# A nanobody against Listeria acyl carrier protein

Starting design: QVQLVESGGGLVQAGGSLRLSCAASGFTDVILVMAWYRQAPGKEREWVAAIATLGGRTKYADSVKGRFTISRDNAKNTVYLQMNSLKPEDTAVYYCYVNSDEGYWGQGTQVTVSA

Target, acyl carrier protein from Listeria: MDNLKGQQVFLTLKEFIVDIIGEDVAEFIEIAPSSRFVQDLEMDSIQIVVFAEKVKKEYDMSTKFVGWISKKSMRKIMNMTVGDVVEFIVHKQ

The predicted pose of the binder on its target:
Amino acid sequence: MDNLKGQQVFLTLKEFIVDIIGEDVAEFIEIAPSSRFVQDLEMDSIQIVVFAEKVKKEYDMSTKFVGWISKKSMRKIMNMTVGDVVEFIVHKQ
Amino acid sequence: QVQLVESGGGLVQAGGSLRLSCAASGFTDVILVMAWYRQAPGKEREWVAAIATLGGRTKYADSVKGRFTISRDNAKNTVYLQMNSLKPEDTAVYYCYVNSDEGYWGQGTQVTVSA
Repeated sequence: MDNLKGQQVFLTLKEFIVDIIGEDVAEFIEIAPSSRFVQDLEMDSIQIVVFAEKVKKEYDMSTKFVGWISKKSMRKIMNMTVGDVVEFIVHKQ
Repeated sequence: QVQLVESGGGLVQAGGSLRLSCAASGFTDVILVMAWYRQAPGKEREWVAAIATLGGRTKYADSVKGRFTISRDNAKNTVYLQMNSLKPEDTAVYYCYVNSDEGYWGQGTQVTVSA
């Protein structure tokens, strides 16, 4: 994620993640493009749905974004990174 | 075709227990969240409990904490609500909710708690 647009999207997603996991937790964990929602950020599927709703509202990506996540296997969801979502948003403009 | 079939509702005296079930079928996309909502006469539908299908985390409305337990059977895509120490205020139609590619609602099951 090396372009200015991708960096701006990442910072917005980081804010959403901090809101969801709490500022206290966020102080002790690195949130980077390589961070996996499940394995690194320890988010459960309720928190992932909340994150998806924030993304939907911010970028107007209703059915495309939720559909993109729900079509993945559970294994792929467990390995999904913040950077994967940044790439998805940037590609959909 | 997606279907949500609730069961287990009925009439029970205050202090009693009921167990609600919701069988989810026909889903081709991953189910992310299963939950229960309720709607009492003259009130808005309110959230009761939710369970994450990934991670297994459970969450409860303050009004039911310690009395209600949500659980699921991973093999059957079935979610349960164990309702203990029931109060007349728990009287409502209880709805199953499943979040997958979209949000899906069951038709509801009536729970009536008599004084």

The starting nanobody sat across a largely helical surface. Its CDR2 lay along target D44, S45 and I46, while CDR1 reached target V49, S70, K71 and I77, and CDR3 also touched V49. Residues are numbered sequentially along each chain, not by an antibody scheme, and all replacements are in the binder. Every structure and binding effect described here was computed, not measured.

## CDR2 beside target S45

Step 1 combined I51→V + L54→T. I51 only grazed target I46, whereas L54 lay against target V38, S45, M74 and M78, its backbone hydrogen-bonded to S45. The pair ranked far worse than the starting baseline. No reliable pose emerged. Small, polar threonine may have suited the greasy patch poorly, but its effect could not be separated from valine's.

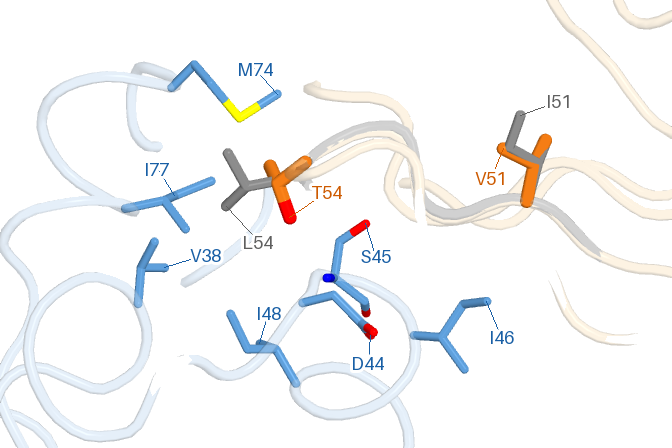
I51→V + L54→T overlaid on the earlier pose near target V38, S45, I46 and M74, with old side chains gray, new ones orange and target residues blue. In every panel, a dashed line is a polar contact in that particular model; the description keeps to bonds found in a majority of the models.

Step 2 made L54→I alone, at the same hydrophobic patch. Predicted affinity rose, and this became the baseline. Isoleucine kept the backbone hydrogen bonds and traded target M78 for I77, while binder V33 lost touch with target V49. Branching nearer the backbone probably gave a better fit at the same nonpolar volume.

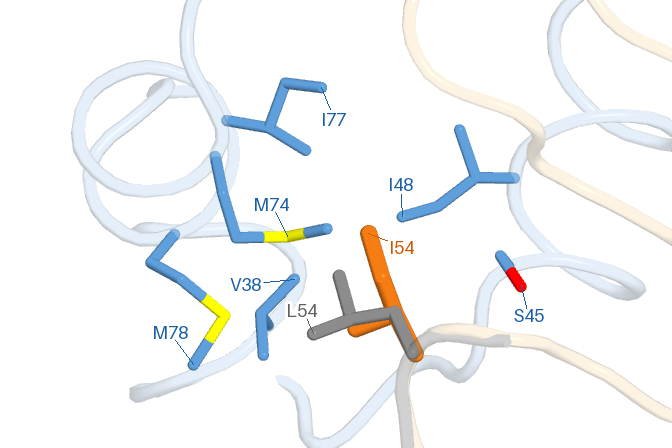
L54→I among target V38, S45, M74, I77 and M78.

## Contacts around the three loops

Step 3 paired A50→F + N99→R. A50 in CDR2 brushed target I46, and N99 in CDR3 rested on target V49. The variant was predicted to bind worse. Arginine formed a salt bridge with target E53, but phenylalanine added no substantial contact and binder K59 left target I46. Either larger side chain could have been responsible.

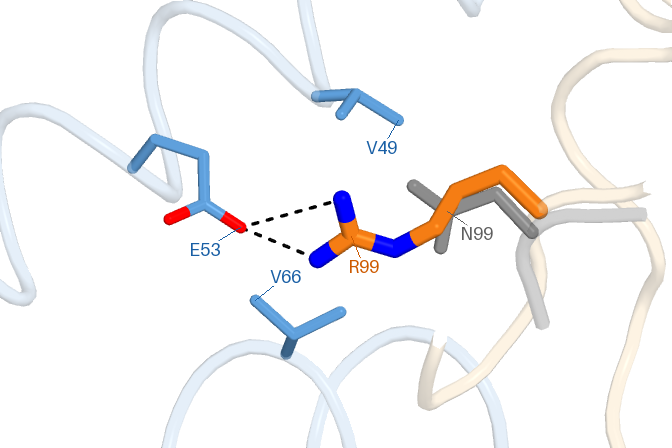
N99→R near target V49, E53 and V66.

In step 4, I54→F replaced the isoleucine touching target V38, S45, M74 and I77. This was predicted to weaken binding. The ring retained those neighbours and added target D44 and I48, so a wider reach was no advantage. The patch may favor a compact aliphatic shape.

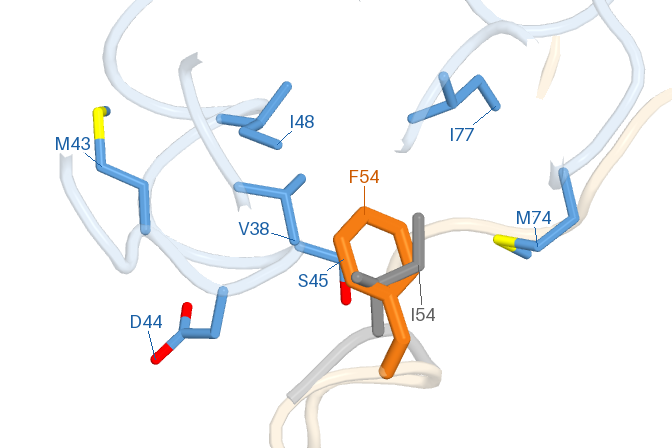
I54→F among target V38, D44, S45, I48, M74 and I77.

Step 5, D29→E, lengthened a CDR1 residue that touched target S70 and formed a salt bridge with K71. Predicted affinity fell. Glutamate still touched both, but the bridge was gone, probably because the extra methylene misplaced the charge.

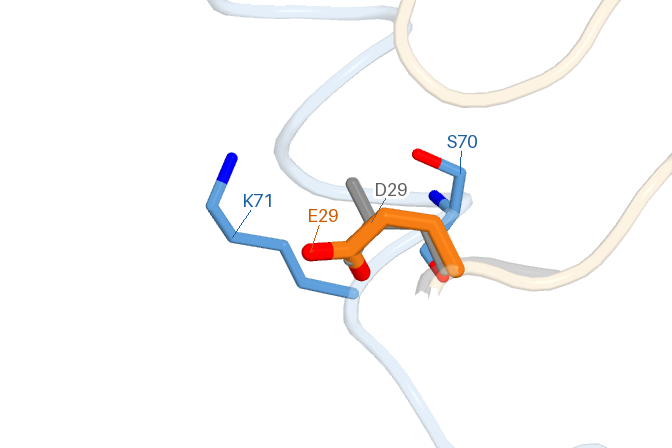
D29→E beside target S70 and K71.

Step 6, R57→N, changed the CDR2 arginine that formed a salt bridge with target D44. The design ranked about the same, and the baseline kept arginine. Asparagine hydrogen-bonded to D44, suggesting that a neutral polar partner could stand in for the charge.

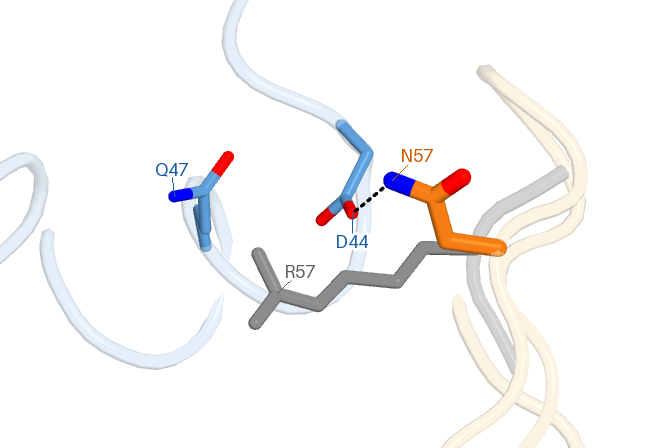
R57→N near target D44 and Q47.

Step 7 joined D29→H + I54→M, altering both the partner of target K71 and the residue in the hydrophobic patch. The result was predicted to bind far worse. Histidine stayed against target S70 and K71 without a salt bridge, and methionine gained target M78 but lost V38. The lost charge pairing and the more flexible side chain may each have contributed.

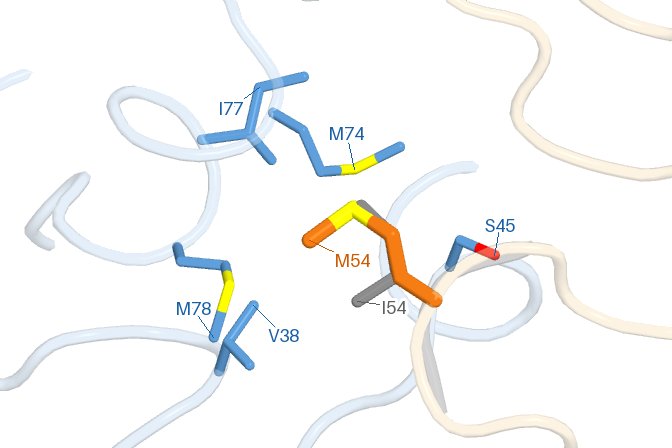
I54→M among target V38, S45, M74, I77 and M78.

Step 8, N99→E, placed an acid where asparagine touched target V49. The design ranked better and became the baseline. Glutamate kept that contact but came close to the like charge of target E53, which would ordinarily be unfavorable. The contacts did not explain the gain.

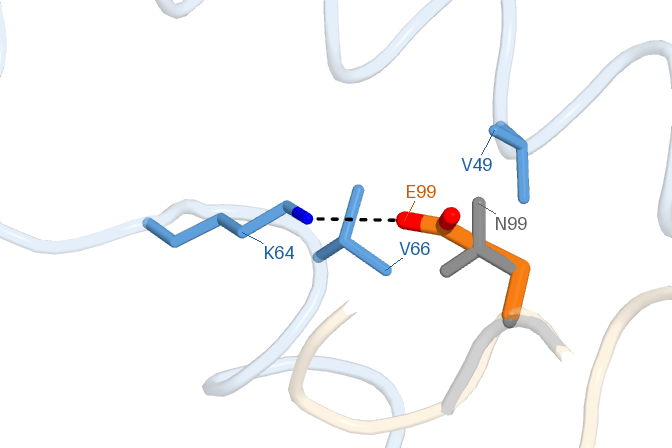
N99→E near target V49, K64 and V66.

Step 9 was V30→T. This CDR1 valine lay against target S70 and I77 and shared a backbone hydrogen bond with S70. Predicted affinity was essentially unchanged, so valine stayed. Threonine added hydrogen bonds to the backbone of target S70 and K72 and touched M74. Those bonds may only have repaid the cost of taking a hydroxyl out of water.

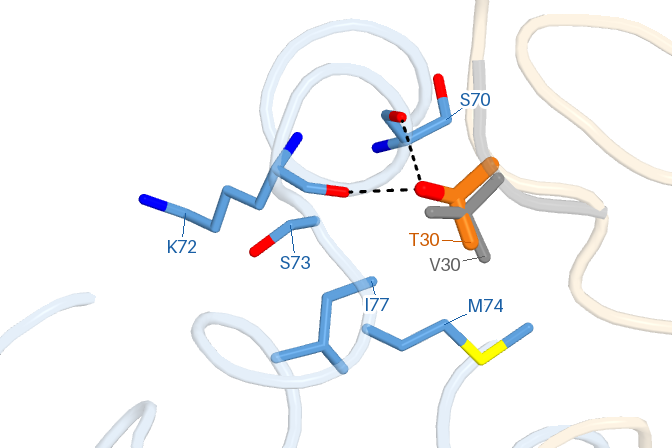
V30→T near target S70, K72, M74 and I77.

Step 10 brought together R57→L + E99→Q, neutralizing the partner of target D44 and the glutamate beside target V49 and E53. The pair ranked worse. Leucine touched D44 without any polar bond, while glutamine touched V49 and target V66. Removing the like-charge pairing did not save the design, though neither replacement could be blamed individually.

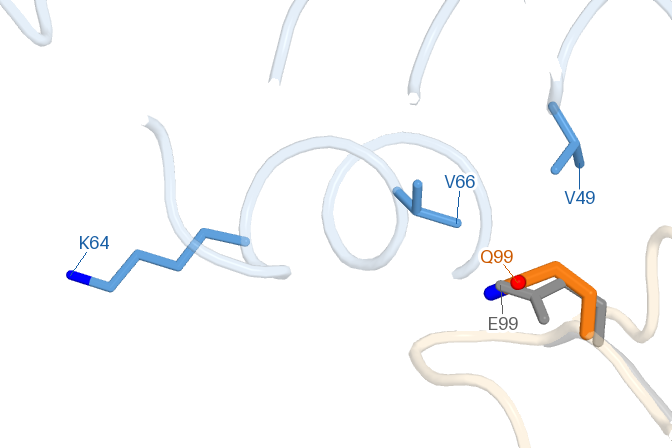
E99→Q near target V49, K64 and V66.

In step 11, G55→Q added a side chain to a CDR2 glycine that just skimmed target D44. Binding was predicted to weaken. Glutamine touched target V38 and D44 and hydrogen-bonded to the V38 backbone, and binder R57 gained hydrogen bonds too. The loop may have needed a backbone conformation easiest for glycine, a cost that contacts would not reveal.

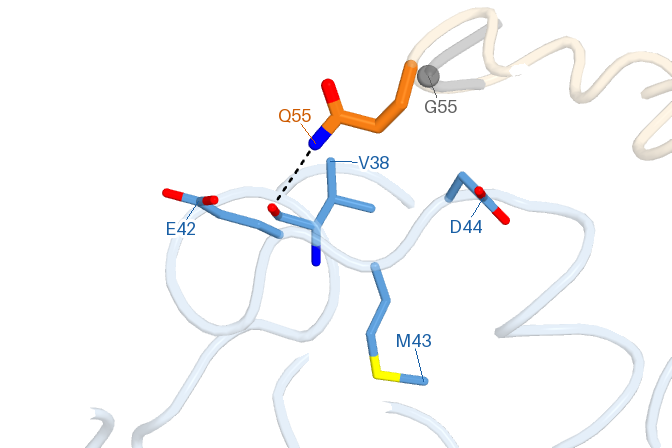
G55→Q near target V38, E42, M43 and D44.

## Around target S70 and the S45–V49 helix

Step 12 combined D29→S + D101→W. D29 held the salt bridge to target K71, and the backbone of D101 in CDR3 hydrogen-bonded to target S70. Predicted affinity rose sharply, making this the baseline.

Tryptophan settled against target I48, A52, I69, S70 and I77, with its backbone now bonded to target K56. Serine touched only target S70, and binder V30 shifted from S70 to target M74. Burying a large ring among mostly nonpolar residues was the likeliest source of the gain, although neither replacement was tried alone.

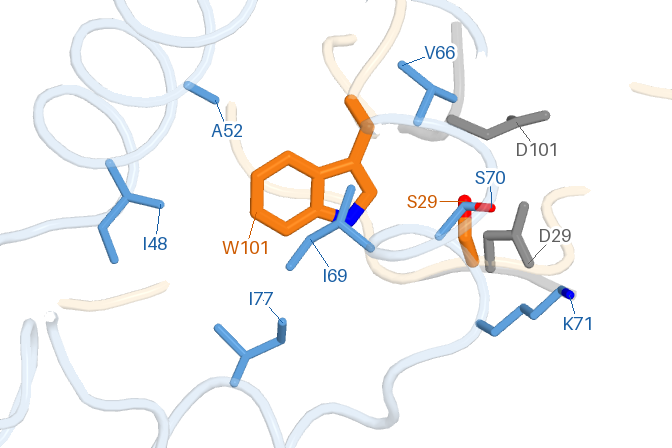
D29→S + D101→W near target I48, A52, I69, S70, K71 and I77.

Step 13, L32→F, enlarged a CDR1 residue that lay against target S45 and V49, its backbone hydrogen-bonded to S45. The design ranked far worse. Phenylalanine reached target I77, while binder W101 lost both I77 and target I48. The rings apparently competed for the same space.

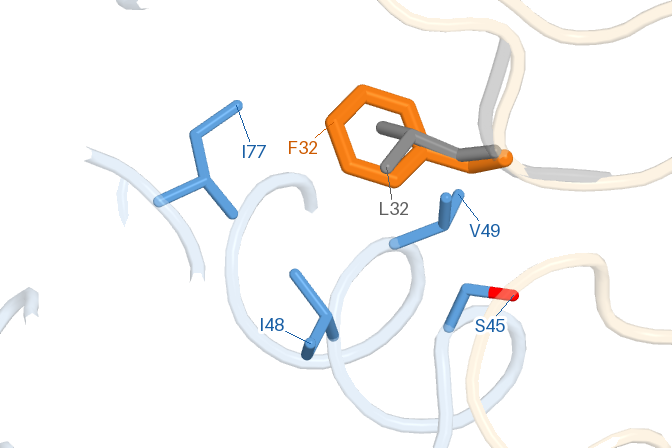
L32→F near target S45, I48, V49 and I77.

In step 14, A52→P replaced the binder alanine resting on target D44, S45 and I46. Predicted binding held level, and alanine was retained. Proline kept the same neighbours, but binder R57 lost its salt bridge to D44. As in step 6, that bridge appeared dispensable.

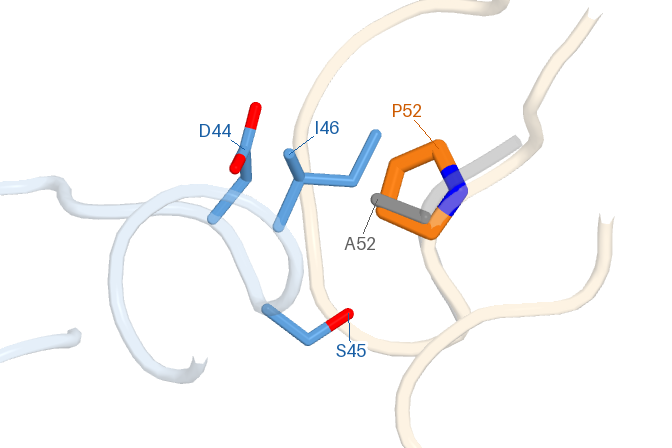
Binder A52→P beside target D44, S45 and I46.

Step 15, W101→Y, exchanged the ring lying among target I48, A52, I69, S70 and I77. The variant was predicted to bind worse. Tyrosine instead touched target G67 and K71, with its backbone bonded to S70. This smaller, hydroxyl-bearing ring had left the nonpolar site, supporting the inference that tryptophan's fit there mattered.

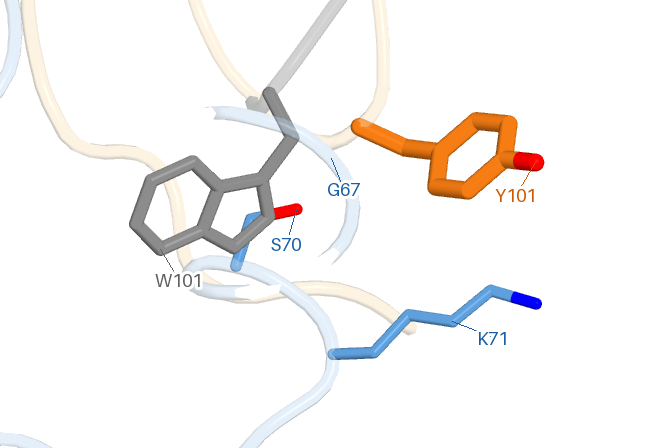
W101→Y near target G67, S70 and K71, with the old binder overlaid on the new pose.

Step 16 introduced I51→E + G55→D at residues that lightly touched target I46 and D44, respectively. Predicted affinity dropped. Glutamate found no lasting partner, aspartate sat near the like charge of D44, and binder I54 lost its backbone-to-backbone bond with target S45. Repulsion, loss of glycine or disruption of the nanobody's own packing could each have disturbed CDR2.

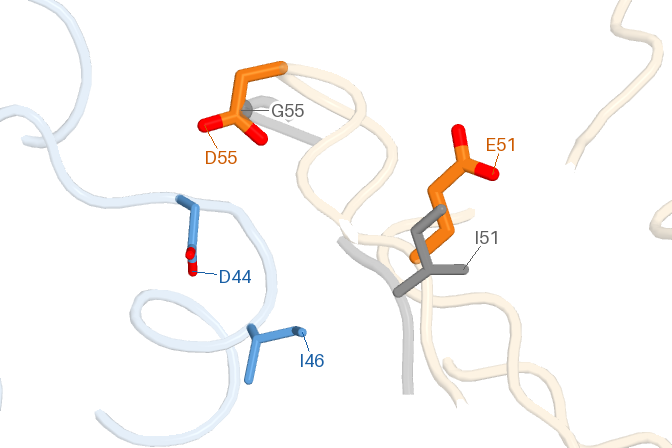
I51→E + G55→D near target D44 and I46.

Step 17, V33→G, removed a CDR1 side chain that lay against target I46 and V49. The design ranked worse. Glycine made only glancing contact with I46, binder K59 lost I46, and W101 lost its backbone bond to target K56. Valine probably both covered this nonpolar surface and steadied its neighbours.

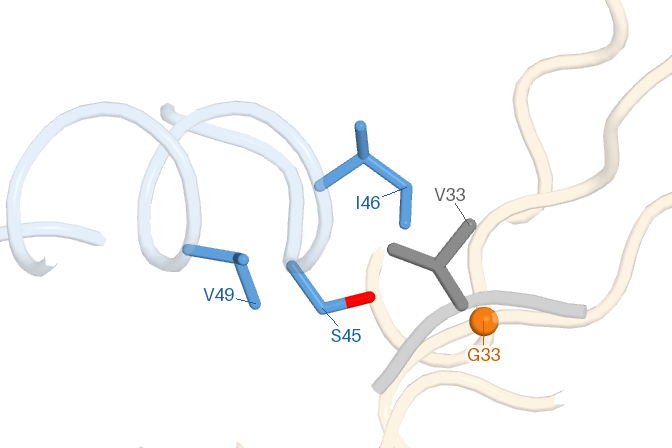
V33→G near target S45, I46 and V49.

## The resulting interface

The best design came from step 12 and carried D29→S + L54→I + N99→E + D101→W. It ranked far better than the start, with a confidently predicted interface.

Final design: QVQLVESGGGLVQAGGSLRLSCAASGFTSVILVMAWYRQAPGKEREWVAAIATIGGRTKYADSVKGRFTISRDNAKNTVYLQMNSLKPEDTAVYYCYVESWEGYWGQGTQVTVSA

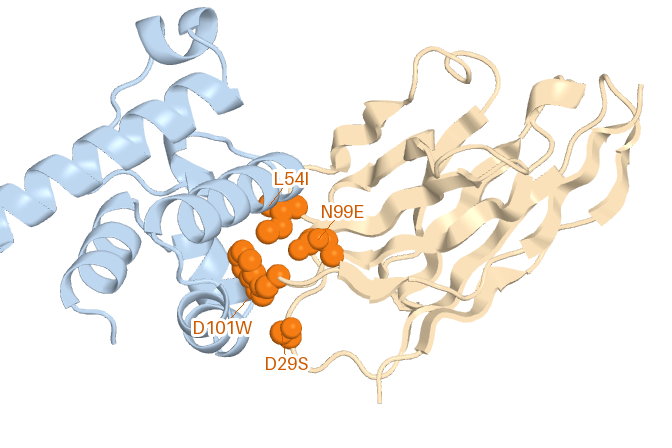
The final complex, with the target pale blue, the binder pale orange and side chains that differ from the start as orange spheres.

The predictions favored nonpolar side chains of the right shape, arranged around backbone hydrogen bonds from binder L32, T53 and I54 to target S45. Binder position 54 favored isoleucine over leucine or phenylalanine against target V38, M74 and their neighbours. Position 101 favored tryptophan over tyrosine among target I48, A52, I69 and I77. Binder L32 and V33 covered target V49 and I46, with leucine apparently leaving room for the tryptophan.

Polar contacts were more negotiable. Binder position 57 accepted arginine or asparagine opposite target D44, position 30 accepted valine or threonine, and serine served at 29 alongside W101. Position 99 favored glutamate over asparagine, for reasons that remained unclear.

The predictions argued against rings at binder positions 32 and 54, glutamate at 29, removing the side chain at 33, and replacing glycine at 55. Added contacts and hydrogen bonds alone were a poor guide to predicted affinity.